# A Nanobody Against a Polyketide Cyclase / Dehydrase and Lipid Transport Protein

The target is a polyketide cyclase / dehydrase and lipid transport protein from the Bacteroidota/Chlorobiota group, possibly one domain of it.

Target sequence: MTNWEFKHSVYTRAKRKTAWDFLTDMSNQLRMEPGIEDIELDGPFANGTNGRTIAKTHTQEWQLSEVIEGQQFTITGQTPEQELSLSFSWEFEDEGAGTRLTQTIKGSAADISAYQEIFHGMEENAPKQMARLVEELDQPDTI

Starting nanobody, numbered sequentially like the target: QVQLQESGGGLVQPGGSLRLSCAASGTTSSLLAAGWYRQAPGKERELVASIVLLLYYNYAESVEGRFTISRDNVKNTLYLQMNSLKPEDTAMYYCRDFLRGSWGQGTQVTVSS

The predicted pose of the binder on its target:
Amino acid sequence: MTNWEFKHSVYTRAKRKTAWDFLTDMSNQLRMEPGIEDIELDGPFANGTNGRTIAKTHTQEWQLSEVIEGQQFTITGQTPEQELSLSFSWEFEDEGAGTRLTQTIKGSAADISAYQEIFHGMEENAPKQMARLVEELDQPDTI
Amino acid sequence: QVQLQESGGGLVQPGGSLRLSCAASGTTSSLLAAGWYRQAPGKERELVASIVLLLYYNYAESVEGRFTISRDNVKNTLYLQMNSLKPEDTAMYYCRDFLRGSWGQGTQVTVSS
């Protein structure tokens, strides 16, 4: 097996633009990840734009793809020799008065089974993280 | 040929803190997909924290909010900052490099009540 995929959907009462603005604001991502000092983007939030996640002593490059404003985006990062590649895709769909958010996480490697325990952890934790995201998005819009 | 050496374990009181280190030797760019496991006496080894490419961090529910995994690329070292330690955190802690399939020998953490 060379590919692994996990998909999960949640509903938020937030409007699609509000959810989009929240998830694409790197300061929200930075606030939620201990040990990360900065996130940089080398241009507009658009297809082919490179970005990076910066910790105290190292940096992970990634690239945006499949960007349709207000609707979807994908972030992909890889190890230097592409031993492992991860992508995180988000889709935003109007549903009733709110938004359905879908995250797809994909992994690829020559032997995907070497990472099975990491992927199992993602399958367990991603729904919980997405539920917390919804709790934050469902807060009354005060500012 | 990647060798992993854990350190930083010891005896600590409940509520205390420890910082575990895992130094990798033999290659550069190790520990980009890596994690910390622990095994208490009579229990199965469990993954308590993992980091993949600074893009995804996983924590076991029992340690979430108290433990933080991080990596120093210059020193090729993986860290586990353990705060608010509890007696149930007592275990042998192991580092694993998933890219290379390597394990360290372990470092003992004992939280005495």
């Amino acid at each position: 097996m060379t590919n692994w995929e996990f998909k999960h959907s949640v509903y938020t009462r937030a409007k699609r633009k509000t959810a989009w603005d929240f998830l694409t604001d790197m300061s929200n991502q930075l606030r939620m990840e201990p040990g990360i000092e900065d996130i940089e983007l080398d241009g507009p939030f658009a297809n082919g734009t490179n970005g990076r996640t910066i910790a105290k002593t190292h940096t992970q490059e990634w690239q945006l793809s499949e960007v349709i404003e207000g609707q979807q985006f994908t972030i992909t990062g890889q190890t230097p020799e592409q031993e492992l590649s991860l992508s995180f895709s988000w889709e935003f769909e109007d549903e009733g008065a709110g938004t359905r958010l879908t995250q797809t996480i994909k992994g690829s490697a020559a032997d995907i089974s070497a990472y099975q325990e990491i992927f199992h952890g993602m399958e367990e934790n991603a729904p919980k993280q997405m539920a917390r995201l919804v709790e934050e998005l469902d807060q009354p819009d005060t500012i | 040929q990647v060798q992993l050496q854990e350190s930083g374990g010891g005896l600590v009181q409940p509520g205390g803190s420890l910082r575990l280190s895992c130094a990798a030797s033999g290659t550069t760019s190790s520990l980009l997909a890596a994690g910390w496991y622990r095994q208490a006496p009579g229990k199965e080894r469990e993954l308590v924290a993992s980091i993949v490419l600074l893009l995804y961090y996983n924590y076991a529910e029992s340690v979430e909010g108290r433990f933080t995994i991080s990596r120093d690329n210059v020193k090729n070292t993986l860290y586990l900052q353990m705060n608010s330690l509890k007696p149930e955190d007592t275990a042998m802690y192991y580092c694993r490099d998933f890219l290379r399939g390597s394990w360290g020998q372990g470092t003992q953490v004992t939280v005495s009540s």

Every structure here is computed, and every effect on binding comes from a model's scoring of the predicted interface, not from a measurement.

## S50Y and Y56M

This candidate carries two CDR2 swaps, S50Y and Y56M, and it scores far below the starting design. S50 only grazes the target's I118. Y50 reaches further, packing on I118 and G121, with its side chain hydrogen-bonded to the backbone of I118 and M122. At the other position, Y56 packs on the target's F88 and M122 and hydrogen-bonds to Q129 and the backbone of A126. M56 keeps the packing but loses both hydrogen bonds, which methionine is poorly suited to replace. That loss may outweigh the gain at 50, though the pair can't be separated. The starting design remains the running best.

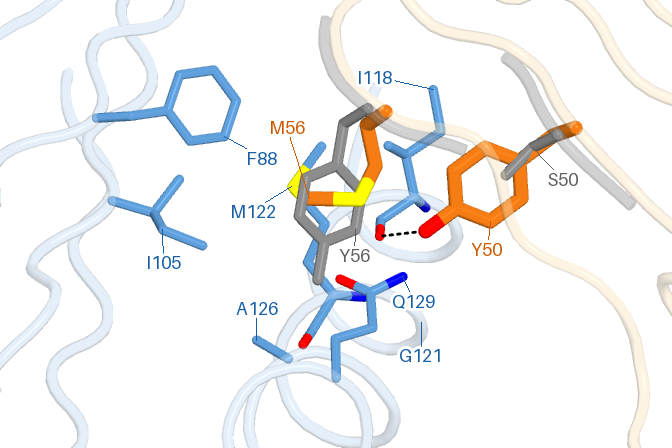
Close-up of S50Y and Y56M, with the old side chains in gray, the new ones in orange and target residues including F88, I118, M122, A126 and Q129 in blue. In every panel, a dashed line is a polar contact in that particular model; the text follows the consensus of the predictions, so the two can differ.

## S29V, L53S and L55W

Next come S29V in CDR1 and L53S with L55W in CDR2. The combination is predicted to be strongly deleterious. Before the swaps, S29 lightly touches the target's P80, L53 lies against Q60, Q78 and T79, and L55 packs on Q60, W62, G77 and F88. Afterwards, the model can't place any of the three new side chains reliably. The contacts therefore offer no explanation, and no single swap can be blamed. The running best is unchanged.

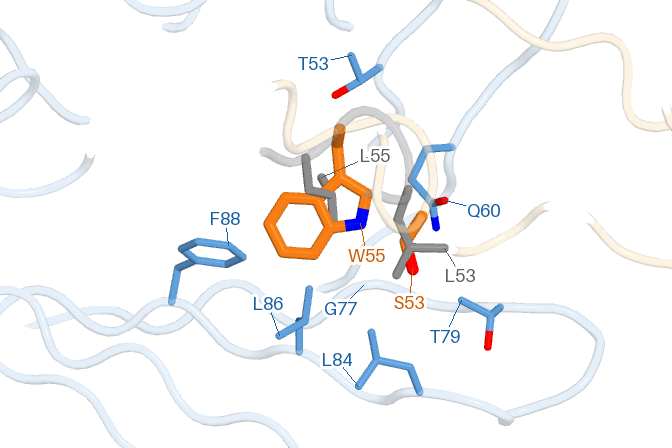
Close-up of L53S and L55W, with target residues including Q60, G77, T79, L86 and F88.

## N58L and L99Y

Here N58L in CDR2 joins L99Y in CDR3, and the candidate is far inferior by the score. N58 packs on the target's G121 and M122, and its side chain hydrogen-bonds to the backbone of I118. L58 packs on G121 and N125 without that bond; a leucine side chain can't make one, which may be part of the cost. Y99 keeps L99's contact with Y115 but trades T79 for E83. Elsewhere, the binder's Y56 loses its hydrogen bond to the backbone of A126. The two swaps arrive together, so their shares stay unknown, and neither is kept.

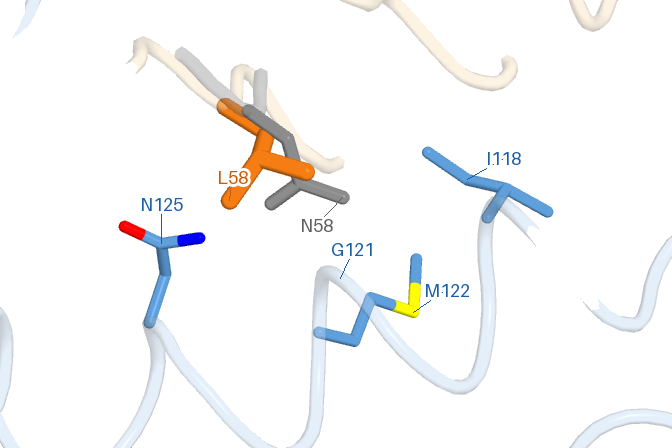
Close-up of N58L, with the target's I118, G121, M122 and N125.

## L32H and L53M

This candidate pairs L32H in CDR1 with L53M in CDR2, and it is expected to reduce affinity. L32 packs on the target's T79 and P80, while H32 holds only P80. M53 keeps everything L53 touches, namely Q60, Q78 and T79, and adds G77 and L86. So position 53 gains contact while the score falls. The smaller footing at 32 may contribute, but the contacts don't settle it. The running best stays where it is.

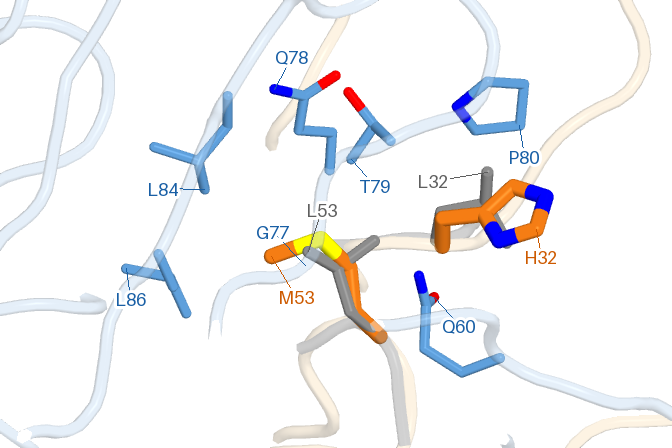
Close-up of L32H and L53M, with target residues including Q60, G77, Q78, T79, P80 and L86.

## L32Y, Y56W and Y57F

Three swaps now: L32Y in CDR1, with Y56W and Y57F in CDR2. The candidate scores above the running best and replaces it, so all three are carried forward. Y32 adds the target's H58 to the T79 and P80 contacts of L32. W56 gives up Y56's hydrogen bonds but packs across F88, I105, M122, N125, A126 and Q129. F57 keeps I36 and adds E33. There are losses too, including the salt bridge between the binder's E61 and the target's K128. A plausible reading is that broad aromatic surface pays for them, though the three effects can't be split.

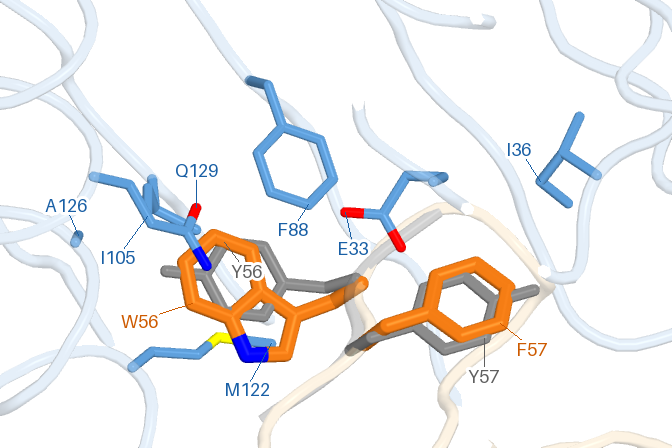
Close-up of Y56W and Y57F, with target residues including E33, I36, F88, M122, A126 and Q129.

## Y32M and F57N

With Y32M in CDR1 and F57N in CDR2, the score drops far below the running best. M32 keeps the target's P80 but loses H58 and T79. F57 packs on E33 and I36, whereas N57 has only a light touch on P34 and Q129. The E61 salt bridge with K128 returns, yet the candidate still falls. Small, polar asparagine can't offer phenylalanine's aromatic surface, a likely contributor alongside the change at 32. Y32 and F57 both stay.

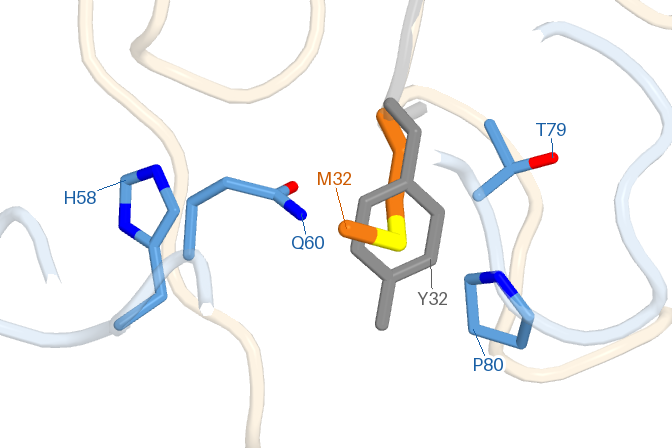
Close-up of Y32M, with the target's H58, Q60, T79 and P80.

## Y32V, V52L and F98Y

This candidate spreads its swaps over all three loops: Y32V in CDR1, V52L in CDR2 and F98Y in CDR3. It is inferior by the score. V32 barely reaches the target's T79, where Y32 packs on H58, T79 and P80. L52 keeps L86 and I118 and picks up L84. Y98 holds the same Y115 and I118 as F98. The clearest local loss is at 32, where valine is much smaller than tyrosine, but the combination doesn't prove that this is the cause. Nothing is carried forward.

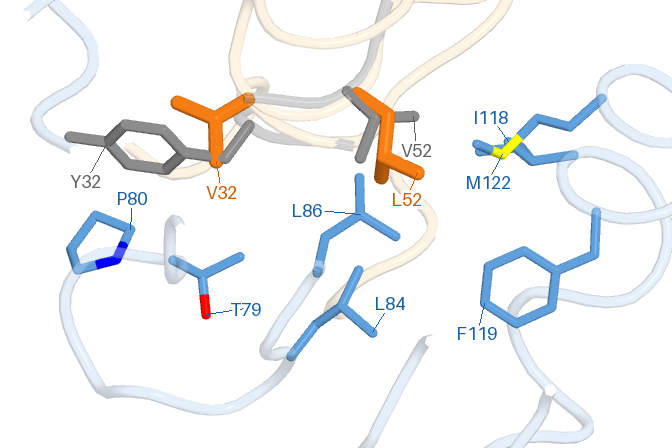
Close-up of Y32V and V52L, with target residues including T79, P80, L84, L86 and I118.

## Y32H and L53H

Two histidines come in together, Y32H in CDR1 and L53H in CDR2. The pair is predicted to be strongly deleterious. In the running best, Y32 packs on the target's H58, T79 and P80, and L53 on Q60, Q78, T79 and L86. The model gives neither histidine a dependable position, so there are no new contacts from which to reason. The running best holds.

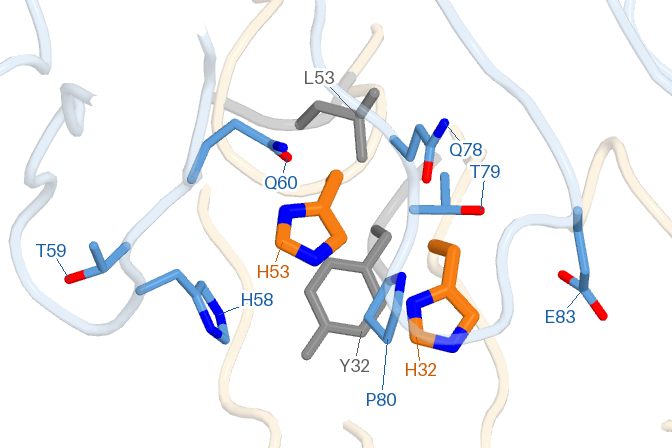
Close-up of Y32H and L53H, with target residues including H58, Q60, Q78, T79 and P80.

## A33L

A single swap in CDR1, A33L, is expected to reduce affinity. A33 only brushes the target's L84, Y115 and I118; L33 packs firmly on all three and on T79. Around it, however, the binder's Y32 loses T79, and V52 and L53 both lose L86. One inference is that leucine's bulk disturbs its neighbors, so that local gains cost contacts nearby. A33 stays in the running best.

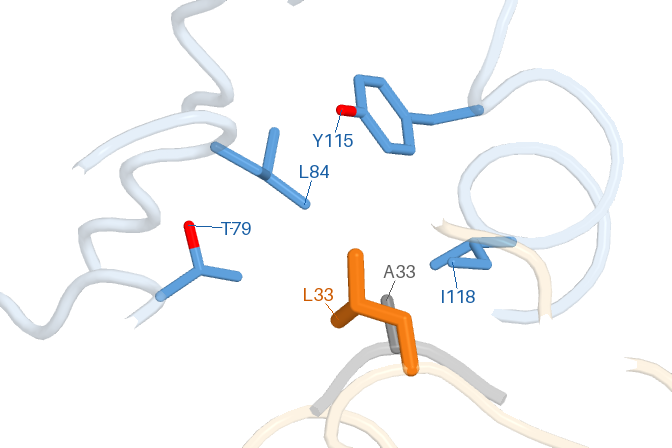
Close-up of A33L, with the target's T79, L84, Y115 and I118.

## L53V, R96Y and L99Y

This candidate combines L53V in CDR2 with R96Y and L99Y in CDR3, and it lands far below the running best. V53 touches the same target residues as L53: Q60, Q78, T79 and L86. R96 forms a salt bridge with the target's E117, while Y96 has no lasting contact. Y99 packs on E83 in place of L99's T79 and Y115. Uncharged tyrosine can't restore the salt bridge, a plausible part of the loss, but three swaps moved at once. All three are dropped.

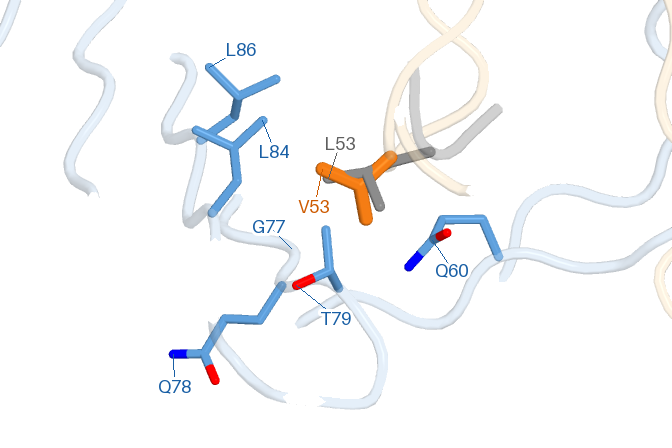
Close-up of L53V, with target residues including Q60, G77, Q78, T79 and L86.

## L54D

One swap in CDR2, L54D, is predicted to be beneficial, and it joins the running best. L54 packs on the target's I36, T53, A55, H58, T59 and Q60. D54 touches less, keeping only H58 and Q60, but it adds a hydrogen bond to H58. Nearby, the binder's R71 gains a hydrogen bond to Q60, while L55 loses its packing there. Since this swap stands alone, the gain belongs to it. The likely reason is that a charged, polar side chain suits these polar neighbors better than leucine does.

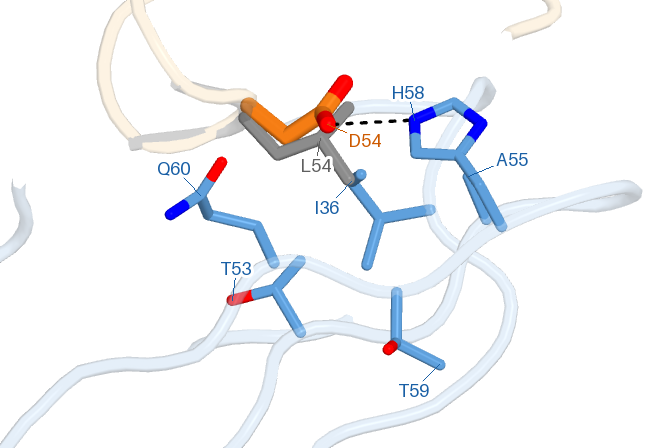
Close-up of L54D, with target residues including I36, T53, A55, H58 and Q60.

## F57L

Again a single CDR2 swap, F57L, and this one scores below the running best. F57 packs on the target's E33 and I36; L57 makes no lasting contact. The binder's V52 gains M122, evidently not enough to compensate. Leucine is greasy too, so hydrophobic character alone doesn't seem to be what this position needs. The aromatic ring probably matters, and F57 remains.

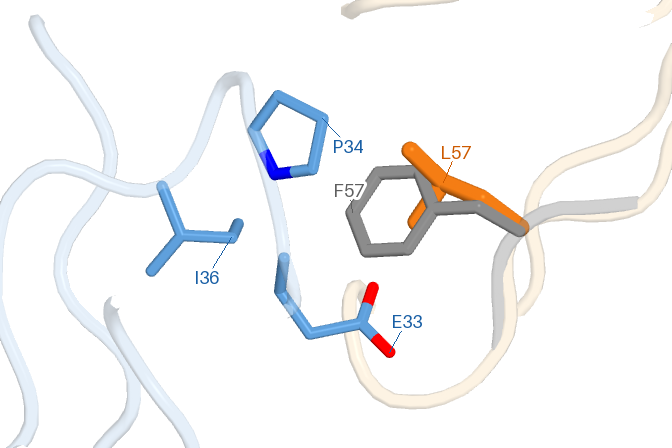
Close-up of F57L, with the target's E33, P34 and I36.

## S30G and A33V

Both swaps sit in CDR1: S30G and A33V. Together they are expected to enhance affinity, and both are carried forward. Position 30 has no steady contact with the target before or after. V33 keeps A33's packing on the target's Y115 and adds L84 and I118. Y32 loses T79, while the backbone of Y59 gains a hydrogen bond to N125. Valine may fill this nonpolar spot with less bulk than leucine, but S30G could also contribute without touching the target.

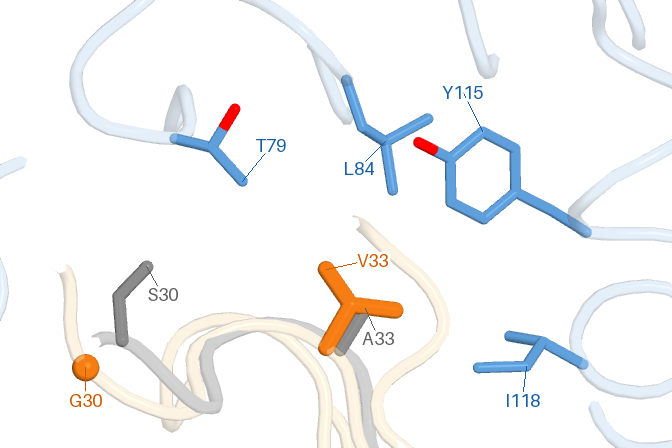
Close-up of S30G and A33V, with the target's T79, L84, Y115 and I118.

## N58Q

In CDR2, N58Q is predicted to be neutral: the score is about level with the running best. Both side chains pack on the target's G121 and N125, but Q58 lacks N58's hydrogen bond to N125. The binder's L47 also loses E117, and the backbone bond from Y59 to N125 disappears. Why these losses cost so little isn't clear from the contacts. The swap isn't adopted.

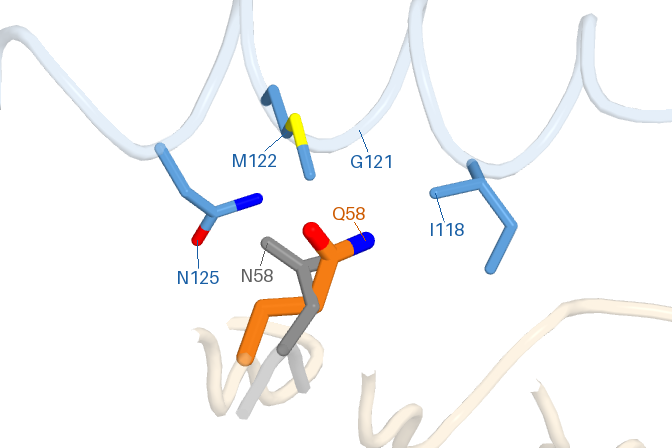
Close-up of N58Q, with the target's I118, G121, M122 and N125.

## D54H, F57T and F98Y

This candidate has D54H and F57T in CDR2, plus F98Y in CDR3, and it is far inferior by the score. H54 packs on the target's A55 and H58 but loses D54's hydrogen bond to H58 and its contact with Q60. T57 finds no steady partner where F57 had E33 and I36. Y98 keeps F98's contacts with Y115 and I118. Threonine's lack of an aromatic ring is one likely factor, though the blame can't be divided. All three positions revert.

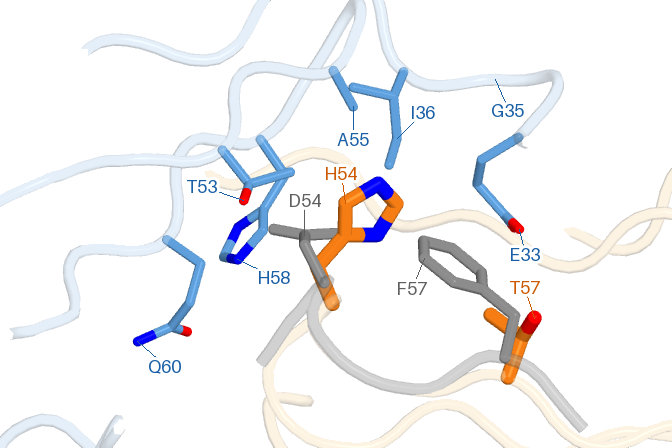
Close-up of D54H and F57T, with target residues including E33, I36, A55, H58 and Q60.

## F57R

A lone CDR2 swap, F57R, is expected to reduce affinity. R57 merely skims the target's E33 and I36, where F57 packs on both. Opposite charges on R57 and E33 might look promising, but no salt bridge appears, and any attraction seems not to make up for the lost aromatic packing. Nearby, the binder's D54 also loses Q60. F57 stays in the running best.

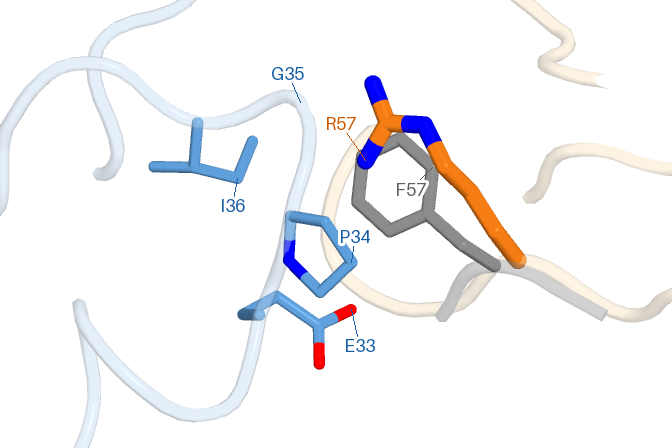
Close-up of F57R, with the target's E33, P34, G35 and I36.

## V52I, L53F and F98T

Now V52I and L53F in CDR2 come with F98T in CDR3. The candidate scores far below the running best. I52 keeps the target's L86 and I118 and adds M122. F53 keeps Q60, G77, Q78 and T79 and adds L84 and L86. T98, by contrast, only skims A114, Y115 and I118, where F98 packs on the last two. Threonine is smaller and more polar, so the loss at 98 may outweigh the extra contacts, although no swap is isolated. None is kept.

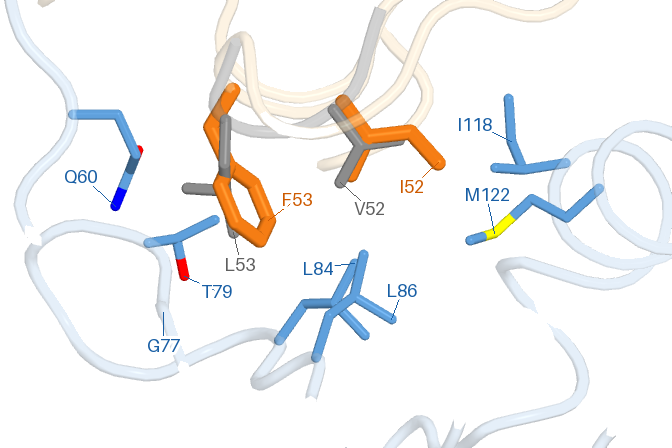
Close-up of V52I and L53F, with target residues including Q60, T79, L84, L86, I118 and M122.

## D54E

The CDR2 swap D54E keeps the negative charge, and it is inferior by the score. E54 retains the hydrogen bond to the target's H58 and the packing on H58 and Q60, and even adds T53. Elsewhere, though, F57 loses E33, D72 loses its hydrogen bond to T57, and the backbone of Y59 loses its bond to N125. The longer side chain may upset these neighbors. D54 stays.

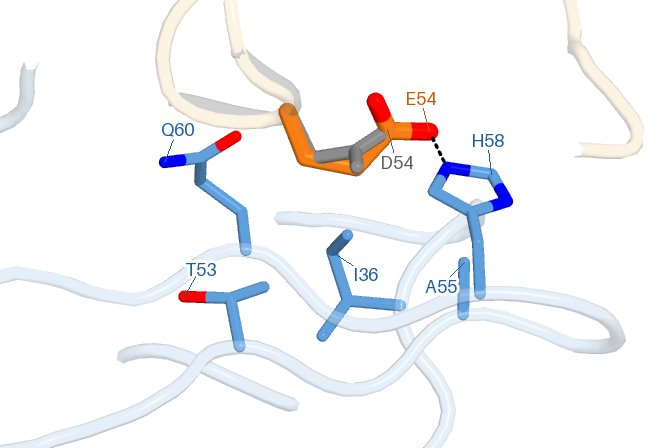
Close-up of D54E, with the target's I36, T53, A55, H58 and Q60.

## The overall best design

The overall best is the candidate that introduced S30G and A33V on top of L32Y, Y56W, Y57F and L54D. It is predicted to be far superior to the starting design.

Final nanobody: QVQLQESGGGLVQPGGSLRLSCAASGTTSGLYVAGWYRQAPGKERELVASIVLDLWFNYAESVEGRFTISRDNVKNTLYLQMNSLKPEDTAMYYCRDFLRGSWGQGTQVTVSS

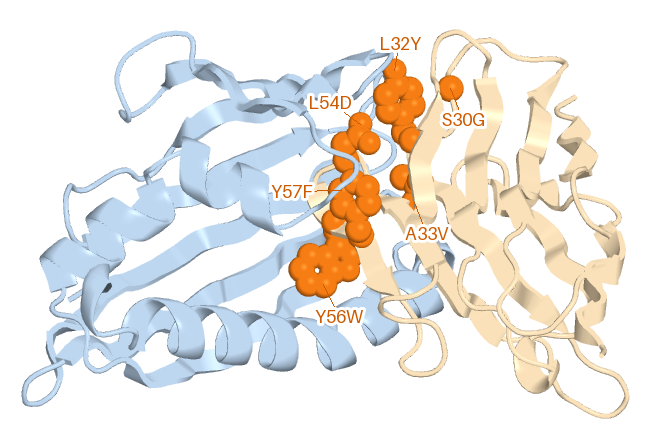
The whole final complex, with the target in pale blue, the binder in pale orange and the side chains that differ from the start as orange spheres.

## What this target wants from a binder

The predictions favor a CDR2 with a different job at each position. The clearest lessons come from single swaps. At 57, keep phenylalanine against the target's E33 and I36: leucine and arginine each score lower alone, and asparagine and threonine appear only in losing combinations. At 54, aspartate beside H58 and Q60 beats leucine, and the longer glutamate falls short.

At 33, a modest nonpolar side chain suits L84, Y115 and I118. Leucine is too much by the score; valine looks better, but it arrived with S30G. At 58, asparagine and glutamine score alike near G121 and N125, while leucine appears only in a losing pair.

Other advice is more tentative. Tryptophan at 56, spread over F88, M122, N125, A126 and Q129, and tyrosine at 32, near P80, belong to a favorable trio. Leucine at 53 is a sensible default, since every candidate that replaced it lost, always with other swaps present. The same caution favors keeping V52, L55, F98 and L99 on their largely nonpolar patches, and R96 for its salt bridge with E117.

Above all, avoid judging a swap by added contact alone. L33 and E54 both touch more of the target and score lower, while D54 touches less than leucine and scores higher.